# Editing a nanobody against a DUF1127 protein

The surface we looked at was mostly helical, with leucines and alanines lying beside a run of acidic side chains. It belonged to a DUF1127 domain-containing protein from *Harenicola maris*, and the binder covering it was a nanobody.

The target sequence: MANAFALDRIAPGYTDKFQRAFARYQANRELKKAYRATLNELQELSNRELSDLGMHRSNLRSIAYQAVYHAG

The starting nanobody: QVQLQESGGGLVQAGGSLRLSCAASGSSISNARLGWYRQAPGKQREFVAISLRYLDDSAGSVKGRFTISRDNAKNTVYLQMNSLEPEDTAVYYCNVYLRGVDYWGQGTQVTVSA

Predicted starting complex, target first:
């Protein structure tokens, strides 16, 4: 009775905080994957194609970062 | 193998709008790099618009006027062209880059009269 009752009385917000932290970890991991994929795609473009888009190789990391981390 | 069917080209007066469509078959485009290119007579083919999973953009010469979009459910990519000018006259090509391979449509003619 006491041990089973004590387990039932574990504060509800404790597991919720853990679940939120794990979800945030997973979301950040997915953002990093999206950033690397976007950067790789931009890096495969020729200098001519980048110039047509108004981009330069020195700016691709910033562009990929803003596209992924600041996407609406 | 990916096959591309472009449509929506034609003759339009300056200031007008057209929407180009490119239907893909053979593979899903949801993970592909998508693009629109154009080539005017006597000129090199130039990049017009790109769609990546997390980034859509267009060339400076058409920025604010042309918008690329995709509908993954219909496996189709679009180019909305507004405020058309005579210098936009060209053959427009849909491009799909998937798993290291470029796929191209046959092109659709867009002609903008003054």
């Amino acid at each position: 009775m006491a041990n089973a009752f004590a387990l039932d009385r574990i504060a509800p917000g404790y597991t919720d905080k853990f679940q939120r932290a794990f979800a945030r970890y997973q979301a950040n991991r997915e953002l990093k994957k999206a950033y690397r994929a976007t950067l790789n795609e931009l890096q495969e473009l020729s200098n001519r194609e980048l110039s047509d888009l108004g981009m330069h190789r020195s700016n691709l990391r910033s562009i990929a970062y803003q596209a992924v981390y600041h996407a609406g | 193998q990916v096959q591309l069917q472009e449509s929506g080209g034609g003759l339009v007066q300056a200031g007008g709008s057209l929407r180009l469509s490119c239907a893909a078959s053979g593979s899903s485009i949801s993970n592909a790099r998508l693009g629109w290119y154009r080539q005017a007579p006597g000129k090199q083919r130039e990049f017009v618009a790109i769609s990546l999973r997390y980034l859509d953009d267009s060339a400076g010469s058409v920025k604010g006027r042309f918008t690329i979009s995709r509908d993954n459910a219909k496996n189709t990519v679009y180019l909305q062209m507004n405020s058309l000018e005579p210098e936009d006259t060209a053959v427009y090509y849909c491009n799909v880059y998937l798993r290291g391979v470029d796929y191209w449509g046959q092109g659709t003619q867009v002609t903008v009269s003054a």

Nothing here came from an assay: every structure and every outcome was computed. Residues were numbered sequentially along each chain, without an antibody scheme.

At the start, the binder's CDR2 spread I50, L52, Y54 and L55 over largely nonpolar ground, while R33 of CDR1 lay against target L45. From the framework, Y37 and Q44 hydrogen-bonded to target E49 and R48, respectively, and F47 rested on target E49, D52 and L53. Each step edited the best design so far, called the reference.

## D to N at position 57

This CDR2 edit left predicted binding about the same and was not kept. Aspartate had grazed target L53 and M55; asparagine settled against M55, while binder I50 lost touch with target L45.

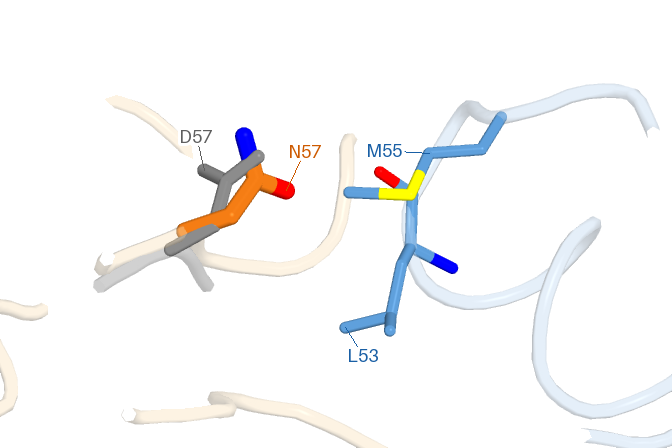
D to N at position 57, with the old side chain gray, the new one orange, and target L53 and M55 blue. In every panel, a dashed line is a polar contact in that particular model; the description keeps to bonds found in a majority of the models.

## N to T at position 31, D to N at position 102

Together, these gave a better predicted binder, which became the reference. Neither position, in CDR1 and CDR3 respectively, held a steady target contact before or after, and binder I50 left target L45. The contacts did not explain the gain.

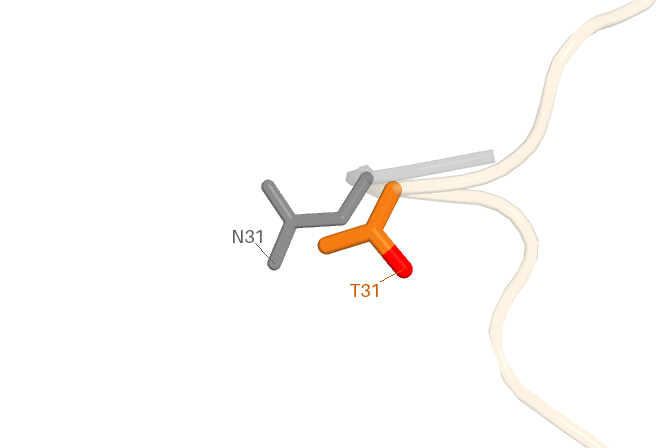
N to T at position 31, with no target residue close enough to draw.

## Y to Q at position 54

Glutamine here was predicted to destabilize the complex greatly. The CDR2 tyrosine had covered target A34 and V68, and the variant had no reliable placement. A flexible, polar amide probably could not replace a ring on that nonpolar patch.

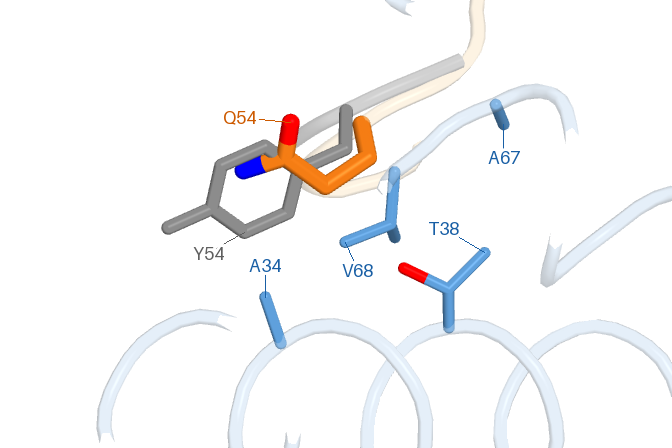
Y to Q at position 54, near target A34, T38, A67 and V68.

## S to Y at position 58

The tyrosine variant was a better predicted binder and took over as the reference. Both side chains at this CDR2 position merely brushed target L53, leaving the reason unclear.

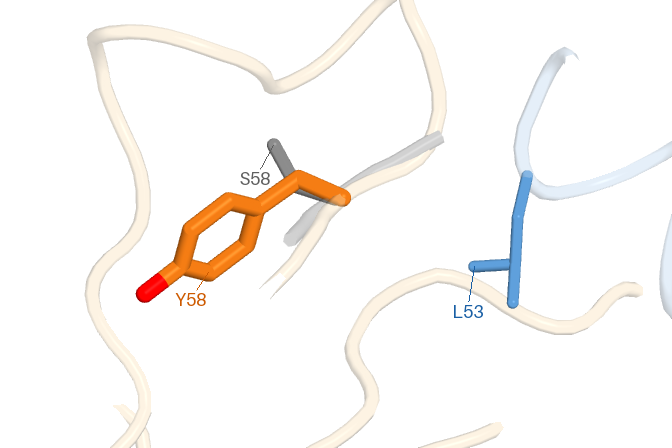
S to Y at position 58, beside target L53.

## R to W at position 33, Y to M at position 54

This pair made a far poorer predicted binder. Arginine had leaned on target L45 and tyrosine on target A34 and V68; afterwards, no convincing arrangement emerged. Either edit could have been responsible.

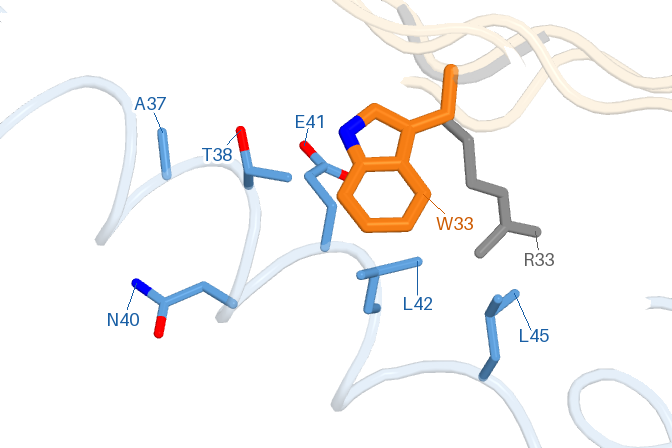
R to W at position 33, overlaid on the earlier pose, near target E41, L42 and L45.

## A to I at position 59

The prediction for this CDR2 edit was a strongly destabilized complex. Alanine had skimmed target D52 and L53, whereas isoleucine pressed on D52. Binder I50 regained target L45, but binder F47 lost target L45, E49 and its backbone hydrogen bond to D52. The added bulk may have dislodged that framework contact.

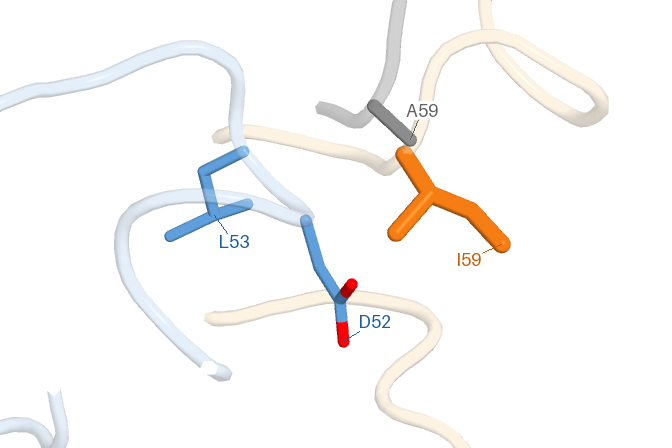
A to I at position 59, beside target D52 and L53.

## R to Y at position 33

A much poorer predicted binder resulted. With tyrosine replacing the arginine that had met target L45, the nanobody could not be placed confidently. A long, positive side chain plausibly suited the acidic surroundings better.

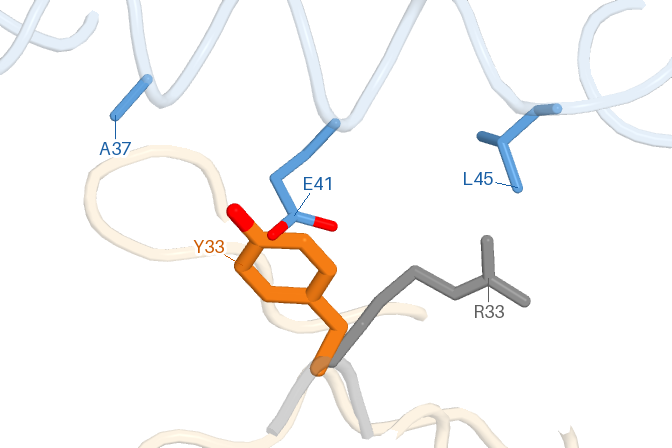
R to Y at position 33, overlaid on the earlier pose, near target A37, E41 and L45.

## L to P at position 52

Proline was predicted to destabilize the complex severely. Leucine had nestled against target E41 and L42, and without it the pose became uncertain. Proline's shorter reach and constrained backbone may both have spoiled the fit of CDR2.

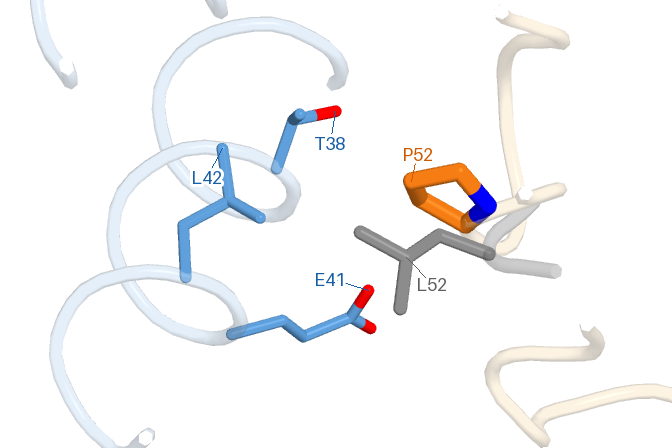
L to P at position 52, near target T38, E41 and L42.

## R to M at position 33, L to T at position 55

These edits yielded a far poorer predicted binder, in a different pose. Position 33 traded target L45 for a glancing touch on V68. Position 55, formerly against target L42 and A67, had no steady partner. The two effects could not be separated.

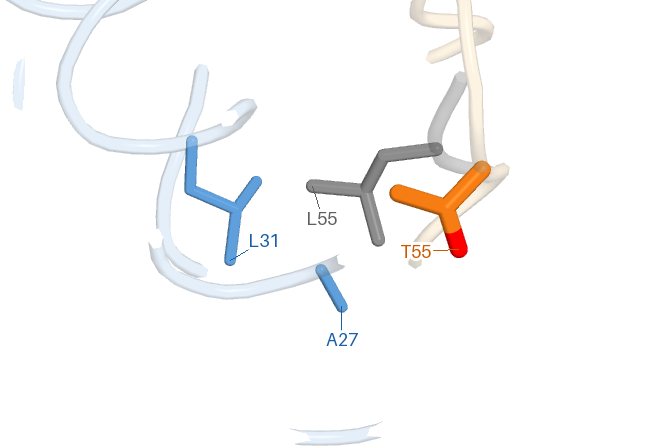
L to T at position 55, with the old binder laid onto the new pose, near target A27 and L31.

## L to F at position 52

With phenylalanine, the nanobody was a much poorer predicted binder. Leucine's fit against target E41 and L42 gave way to an unresolved pose. Taken with proline, this suggested that shape mattered beyond simply being nonpolar.

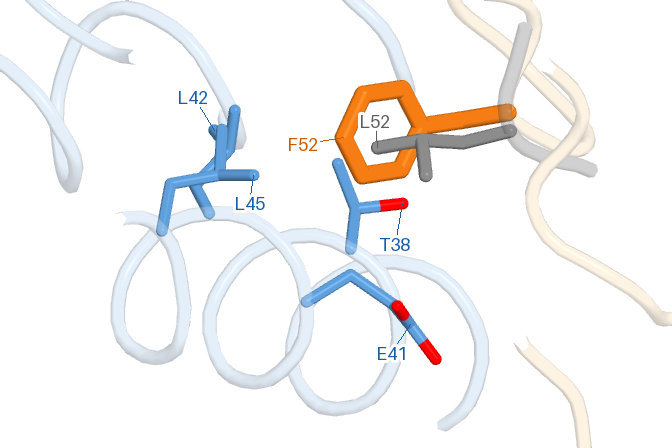
L to F at position 52, near target T38, E41, L42 and L45.

## L to Y at position 55

This edit was predicted to destabilize the complex sharply. Tyrosine kept target A67 but exchanged L42 for M55 and I63. Binder R53 gained a backbone hydrogen bond to target E41, and binder Y54 reached target A37. Yet binder F47 lost target L45, E49 and its backbone hydrogen bond to D52. Accommodating the ring apparently cost more than it returned.

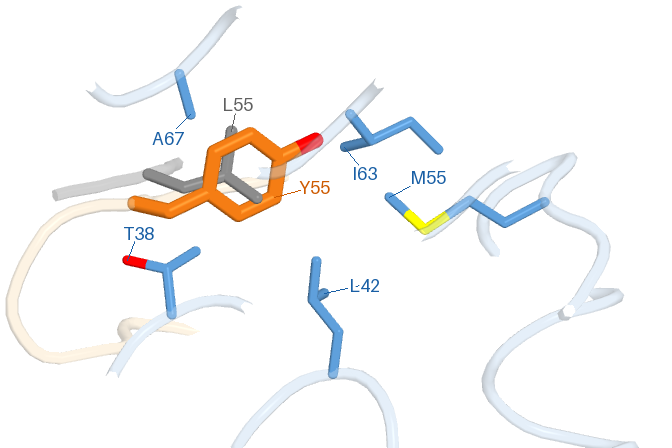
L to Y at position 55, among target L42, M55, I63 and A67.

## Y to L at position 54, Y to T at position 97

The combination was a far poorer predicted binder. In the reference, binder Y54 had covered target A34 and V68, and Y97 of CDR3 had hydrogen-bonded to target E44. No dependable pose remained, and neither edit could be singled out.

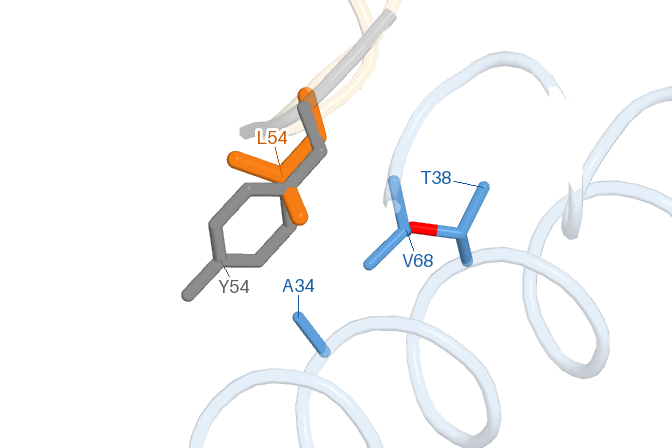
Y to L at position 54, near target A34, T38 and V68.

## T to N at position 31, Y to S at position 58

Restoring these starting residues gave a poorer predicted binder. Position 31 still lacked a steady contact, and position 58 still grazed target L53. The result agreed with the earlier gain from binder Y58, though the contacts offered no explanation.

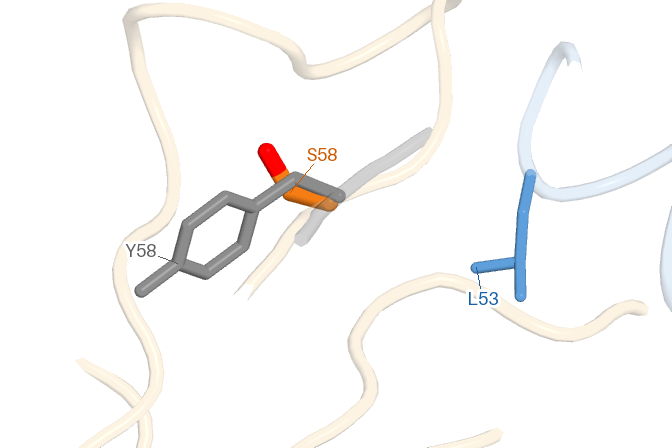
Y to S at position 58, beside target L53.

## L to D at position 55

Aspartate was predicted to destabilize the complex heavily. Leucine had sat against target L42 and A67, and the variant found no trustworthy placement. Burying a charge there was probably costly, and the tyrosine result suggested that size mattered too.

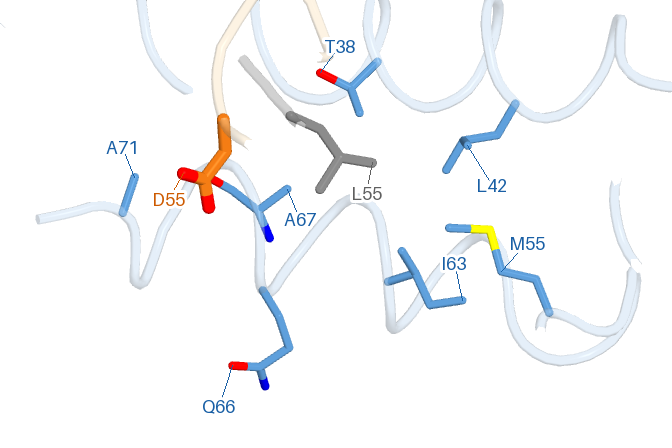
L to D at position 55, among target L42, M55, I63 and A67.

## L to R at position 52, Y to W at position 54

This step produced a much poorer predicted binder. The old side chains had spanned target E41, L42, A34 and V68; their larger replacements left the pose in doubt. Crowding was possible, at either position.

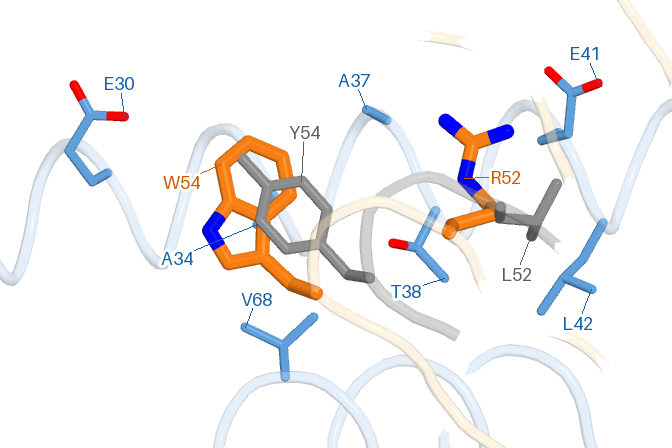
L to R at position 52 and Y to W at position 54, near target A34, E41, L42 and V68.

## R to N at position 33

Asparagine made the nanobody a far poorer predicted binder. Arginine had reached target L45, but the variant had no clear docking arrangement. Like tyrosine, asparagine lacked arginine's flexible length and charge, either of which may have mattered.

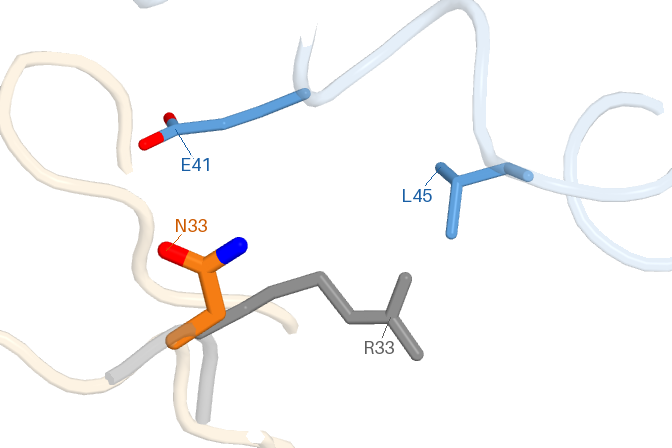
R to N at position 33, near target E41 and L45.

## Y to R at position 97

Arginine here was predicted to stabilize the complex and was carried forward. Tyrosine's hydrogen bond to target E44 gave way to salt bridges with E41 and E44, plus close contact with E44. Binder R33 also drew against target E41, adding a salt bridge and a hydrogen bond to its backbone. Matching the acidic patch with positive charge probably explained the gain.

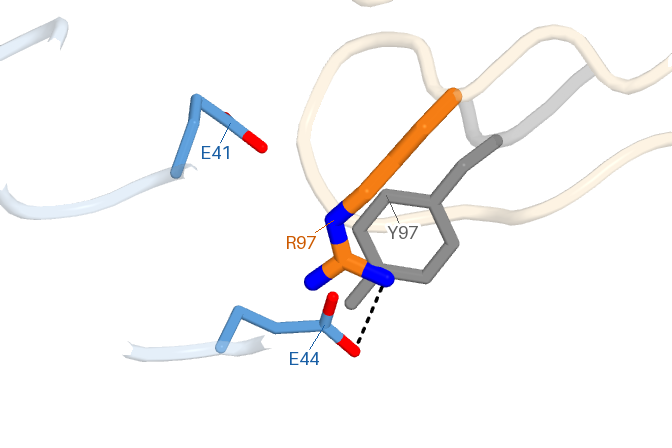
Y to R at position 97, beside target E41 and E44.

## The edits carried forward

The best design combined N to T at position 31, S to Y at position 58, Y to R at position 97 and D to N at position 102. It was a far better predicted binder than the start, with a confidently modelled interface.

Its sequence: QVQLQESGGGLVQAGGSLRLSCAASGSSISTARLGWYRQAPGKQREFVAISLRYLDDYAGSVKGRFTISRDNAKNTVYLQMNSLEPEDTAVYYCNVRLRGVNYWGQGTQVTVSA

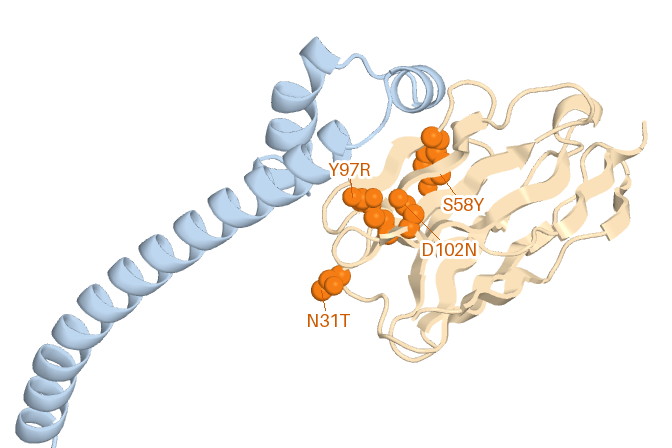
The final complex, with the target pale blue, the binder pale orange and side chains changed from the start as orange spheres.

So what did this target want? The predictions favored arginines at binder positions 33 and 97, facing target E41 and E44. In CDR2 they favored leucines at 52 and 55 around target L42, and tyrosine at 54 over target A34, A67 and V68. Binder I50 and D57 extended that surface to target L53 and M55. The framework's Y37, Q44 and F47, never edited, held the target stretch from L45 to L53. Binder Y58, and T31 with N102 as a pair, were favored without an evident contact to explain why.

The predictions argued against neutral replacements for binder R33, glutamine at 54, reshaping the leucines at 52 and 55, and a negative charge at 55. They also disfavored extra bulk at 55 or 59, where new local contacts came with the loss of established ones at binder F47.